Fitting a minibinder to a Bacillus PBt10-like protein

This site posed a problem of mixed chemistry: hydrophobic side chains on the target's helices and strands lay beside backbone groups and acidic residues, so a binder had to cover greasy surface while accommodating polar atoms. All the structures and binding effects here were predicted by computation, and none was measured.

Target: MLLKQFKEILEKGAIPIDQSDKLGKSLRQFDEIQYKNETYIIVWHPIYNEFVGSHESGNWISQTDLHKSVWIKNLKDSFV

Starting binder, 76 residues: MKKKLSKEELKELAELLAEFFKAISKYKPKSKRTKRLKKNIEKIIEEIKKGKISEKTLSKLINLVQQYAVLVAAEQ

Predicted complex (target, then binder):
Amino acid sequence: MLLKQFKEILEKGAIPIDQSDKLGKSLRQFDEIQYKNETYIIVWHPIYNEFVGSHESGNWISQTDLHKSVWIKNLKDSFV
Amino acid sequence: MKKKLSKEELKELAELLAEFFKAISKYKPKSKRTKRLKKNIEKIIEEIKKGKISEKTLSKLINLVQQYAVLVAAEQ
């Protein structure tokens, strides 16, 4: 079920997404990245079944474009 | 490969996202970034209440709610 998978992935936190940024840094869920001078956050997309880079406008970049990004930090590391 | 969601699946996803957004309402946005995200999410929720439910609208909501949750928790 799509909702069950979504909840399970959210609960796993900052798991690896099997992608690296353009400098070879391994990317994880909830990483903040920079792509074409814009900031994105890596999140799971339950409709497309892939991790995406999500922009604050609601637009996103696909998983295949993440290797063109630069890692900034992981935002989940600040959760208590 | 993109999979088409049924009307029931779209409704279930919208309900989950609304519950998730409500659960994180205990956090108060402190930055301009998180305040903008909250407003954008609220606008999309209003569109859904008016019957504008689509895969595109839900995709935006999915992405923004996750972004908001992670950012607002990080600034507490």

All mutations were in the binder. Each variant was made from and compared with the reference, the best design up to that point.

The first variant combined Q66R and A69L. Q66 lay against target F6, L10 and V43 and hydrogen-bonded to the W44 backbone, while A69 grazed target F79. The predicted effect was a large impairment. No reliable pose emerged. A charge in that greasy pocket or crowding by leucine could have been responsible.

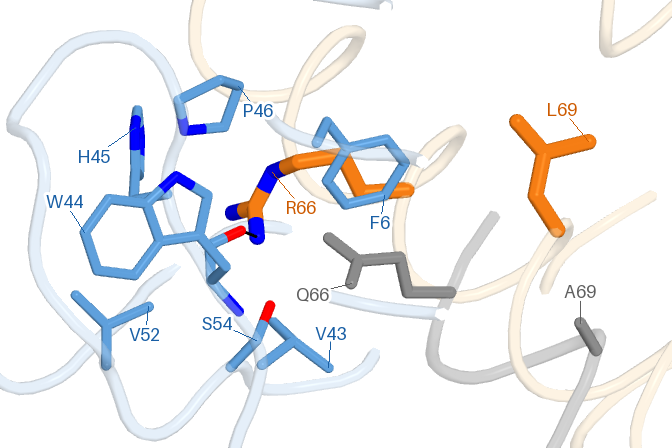
Q66R and A69L near target F6, V43 and W44, with old side chains gray, new ones orange and target residues blue. Each close-up shows one of several predicted models, with close polar atoms joined by dashes; the discussion ignores those that don't recur across predictions.

E12L replaced a glutamate that brushed target L3. Were the binder to take it on, the expected result would be essentially no change in binding. The leucine found no lasting contact, so its hydrophobicity apparently went unused.

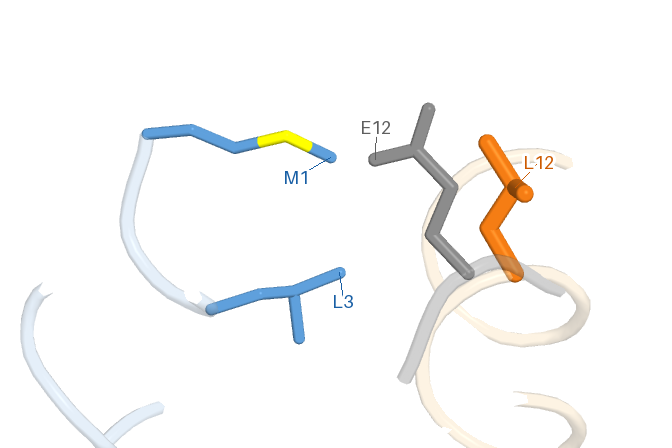
E12L near target M1 and L3.

S59N changed a serine that hydrogen-bonded to target H45 and rested on W60. The binding outlook was likely negative. Asparagine kept both contacts and added a hydrogen bond to target Y48, but binder K60 left target G58. The larger side chain may have disturbed the helix's seating.

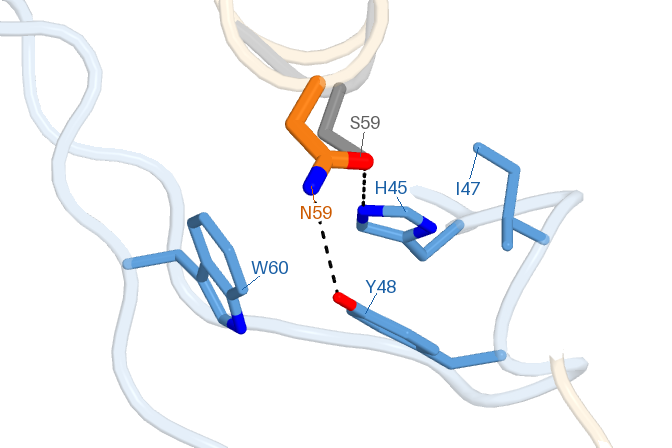
S59N with target H45, Y48 and W60.

L13A shortened a leucine lying on target L3 and I47. With it, predicted binding held steady. Alanine only skimmed target L2, suggesting that the leucine had contributed little.

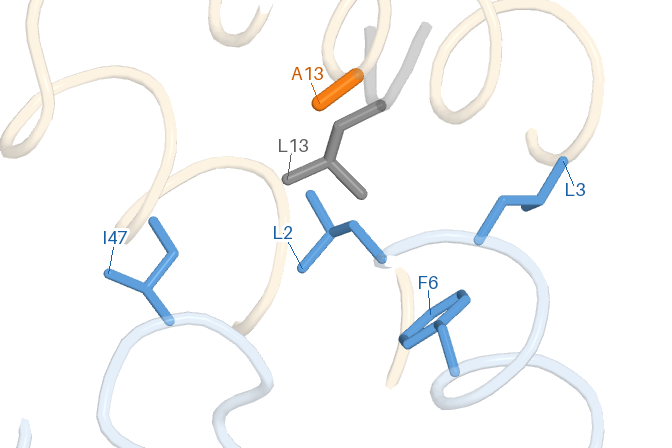
L13A with target L2, L3 and I47.

R33Q and N63D came together. R33 formed a salt bridge with target E32, and N63 sat against target S54. The model suggested that the pair severely hindered recognition, and it gave no trustworthy pose. Losing the salt bridge and burying a carboxylate were both plausible causes.

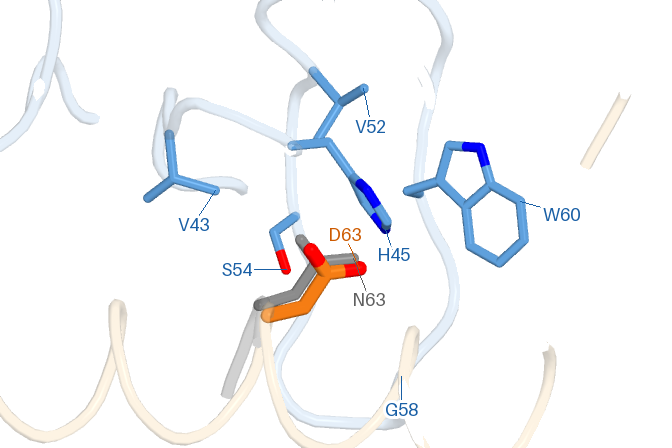
N63D with target V43, S54 and W60.

Next came L13F with A73G, changing the leucine on target L3 and I47 and an alanine on target F79. This was a probable improvement in binding, and the variant became the reference. F13 spread across target L2, L3, F6 and P46, while G73 hardly reached F79. The ring plausibly filled that hydrophobic patch better, though neither mutation was tested alone.

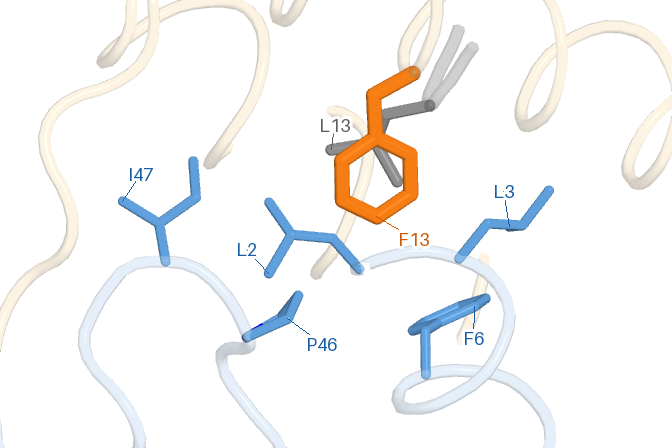
L13F with target L2, L3, F6 and P46.

K2R and F20Y altered residues resting on target Y48 and L10, respectively. Were the binder to adopt both, predicted binding would stay about the same. Each kept its partner, as might be expected of conservative swaps.

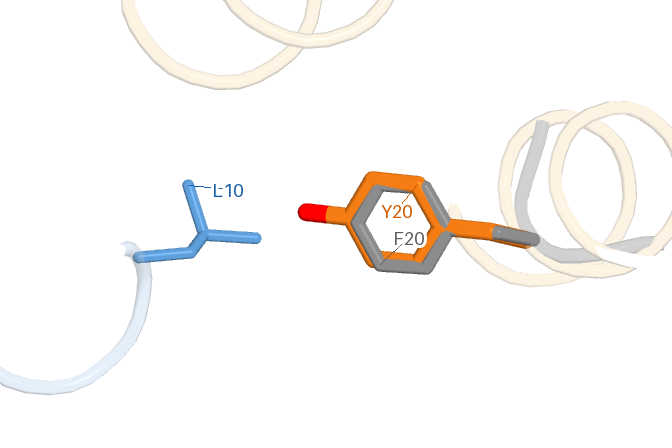
F20Y beside target L10.

S59F revisited the serine at target H45 and W60. The outlook was for weaker binding. The ring touched target H45, I47, Y48 and W60, but the hydrogen bond disappeared, and binder L58 and N63 lost hold of target I47 and V43. Like asparagine, phenylalanine was probably too big here.

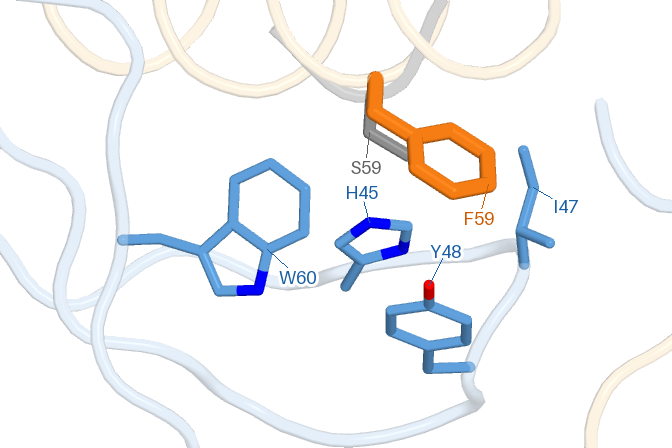
S59F with target H45, I47, Y48 and W60.

M1E changed the terminal methionine, which lightly touched target I47, Y48 and N49. With it, computed binding stayed level. Glutamate made the same faint contacts, consistent with a loosely held end.

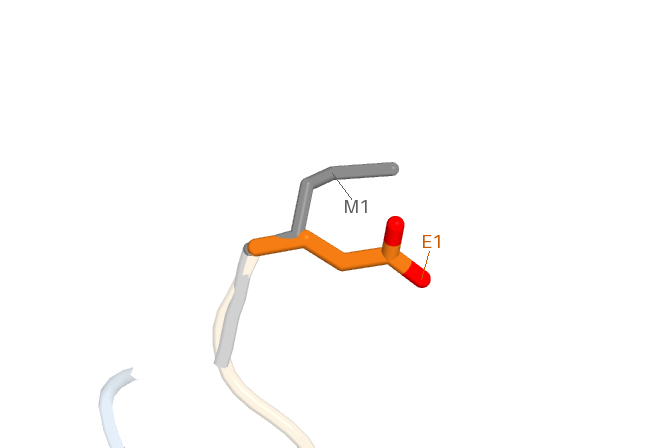
M1E, with no target residue close enough to draw.

N40D put a charge on a residue that grazed target E56. The model suggested no real effect on recognition. Aspartate made no persistent contact, and the pose shifted: binder F20 gained target F6, while binder S59 lost its hydrogen bond to target H45, among other exchanges. Gains and losses may have cancelled.

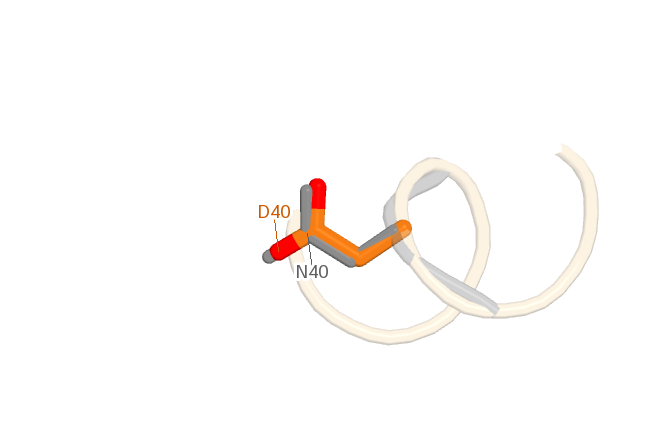
N40D, with the old binder laid onto the new pose and no target residue close enough to draw.

L16F enlarged a leucine that, in this reference, leaned on target L3. The prediction was improved binding, and the mutation was carried forward. F16 covered target L3, F6 and K7. A broad ring likely suited this helix face, where even the lysine offered a hydrocarbon stem.

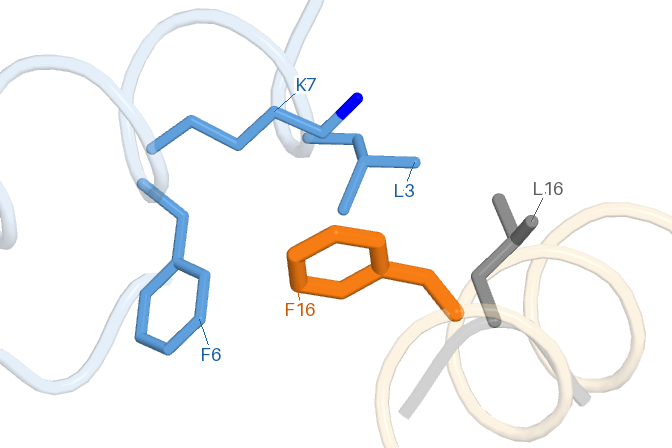
L16F with target L3, F6 and K7.

N63I replaced the asparagine against target S54. Were the binder to take it on, the predicted result would be stronger binding, so it joined the reference. Isoleucine nestled among target V43, H45, S54, G58 and W60. This spot on the sheet apparently favored nonpolar bulk, which also fitted the poor showing of the variant containing N63D.

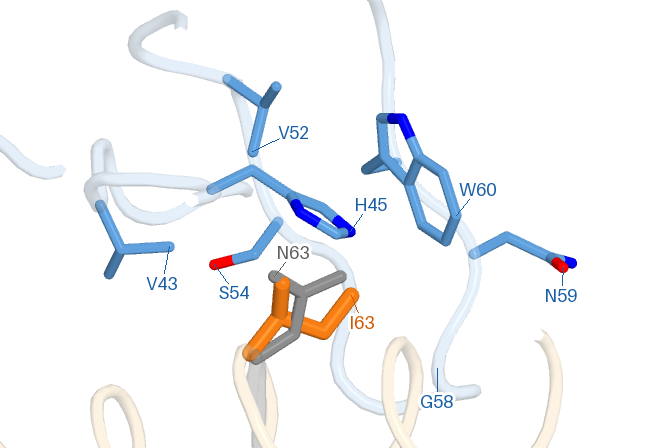
N63I with target V43, H45, S54, G58 and W60.

M1N was paired with Q67E. M1 now shared a backbone hydrogen bond with target Y48, and Q67 touched target I41 and hydrogen-bonded to S54 and the H55 backbone. The binding outlook was likely neutral. N1 only brushed the target loop, while E67 kept I41 and S54 but lost the H55 bond. The retained contacts may have sufficed.

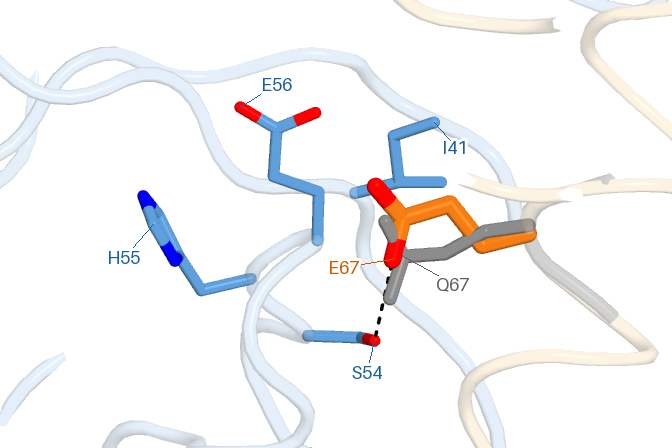
Q67E with target I41, S54, H55 and E56.

F20R replaced a ring that by then had no stable target partner. With it, modelled binding was about unchanged. Arginine just reached target L10, suggesting a tolerant position at the rim.

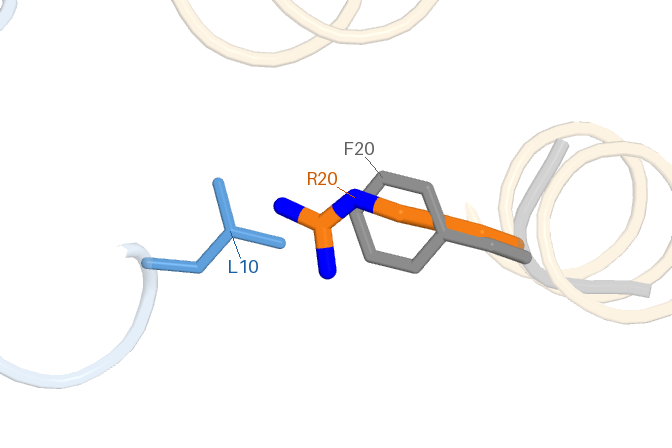
F20R beside target L10.

M1N returned alongside E55Q. M1 had its backbone bond to target Y48, and E55 skimmed target I47. The model suggested enhanced recognition, and both mutations were kept. N1 again made only glancing contacts, while Q55 settled onto target I47. Binder S59 now bonded to target H45 through backbone, and binder Q67 gained a bond to the target E56 backbone. Removing a charge beside isoleucine was a reasonable explanation, but E55Q was never isolated.

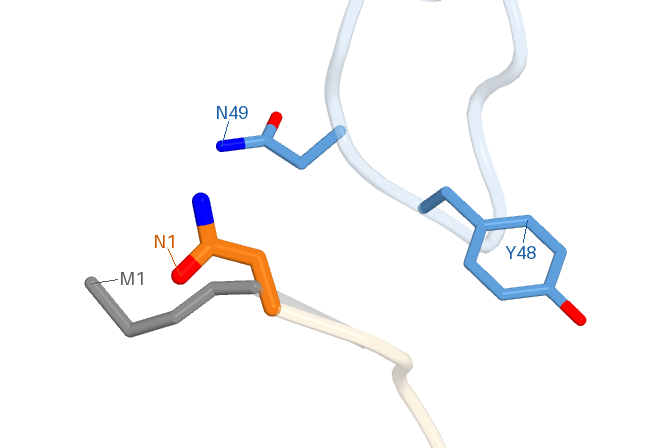
M1N near target Y48 and N49.

L10M and A23K changed two binder residues without lasting target contacts. The predicted effect on binding was a probable wash. Neither replacement engaged the target, presumably because both lay outside the interface, although binder S59 lost its backbone bond to target H45.

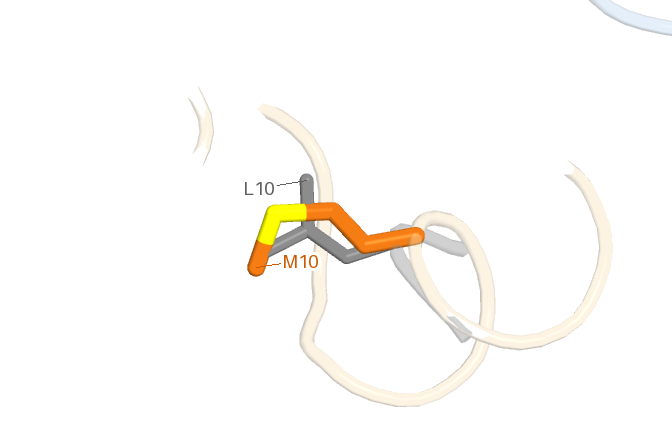
L10M, with no target residue close enough to draw.

F13Y was combined with Q67E. F13 covered target L2, L3, F6 and P46, while Q67 touched target I41 and hydrogen-bonded to S54 and the backbones of H55 and E56. Were the binder to take on both, a loss of binding would be expected. Y13 kept the ring's contacts and added a bond to the target L2 backbone, but E67 lost both backbone bonds, and binder I63 left target G58. Glutamate cannot donate hydrogen bonds as glutamine does, yet Q67E had been tolerated in an earlier pairing, so the tyrosine hydroxyl was also a suspect.

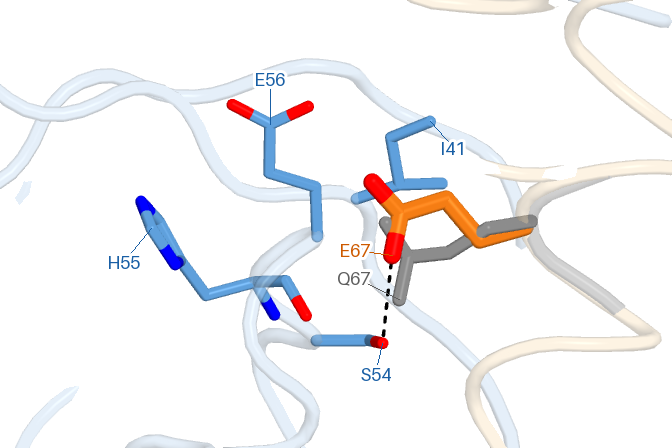
Q67E among target I41, S54, H55 and E56.

The best design overall carried M1N, L13F, L16F, E55Q, N63I and A73G. Its predicted binding was far better than the starting binder's, and its interface was modelled with confidence.

Final binder: NKKKLSKEELKEFAEFLAEFFKAISKYKPKSKRTKRLKKNIEKIIEEIKKGKISQKTLSKLIILVQQYAVLVGAEQ

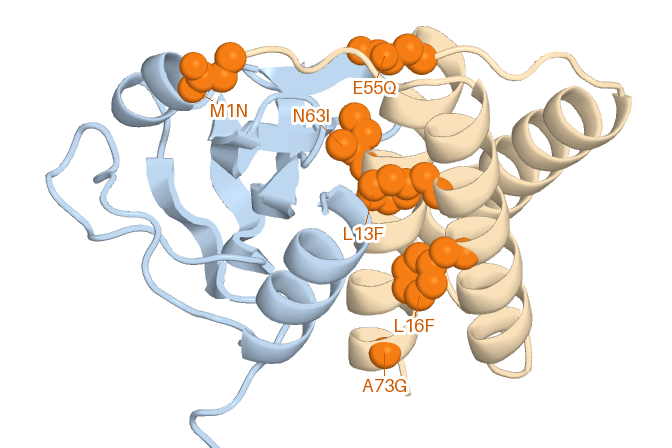
The final complex, with the target pale blue, the binder pale orange and the changed side chains as orange spheres.

For this target, the predictions favored phenylalanine at binder positions 13 and 16, over target L3 and F6, and isoleucine at 63, against target V43 and W60. The evidence was cleanest at 16 and 63, where the mutations were made alone. The preferred design also had a small serine at 59, neutral glutamine at 55 beside target I47, and glutamines at 66 and 67 bonding to target backbone. Binder R33 and R36 paired with target E32 and E56, while binder I62, V70 and L71 supplied further hydrophobic cover, though none of these was tested individually.

The predictions argued against enlarging position 59, even when that added contacts, and against the pairs Q66R with A69L, R33Q with N63D, and F13Y with Q67E. The changes tried at binder positions 2, 10, 12, 20, 23 and 40 offered little. What the models favored was well-fitted hydrophobic bulk on the target's greasy patches, with the neighboring polar contacts preserved.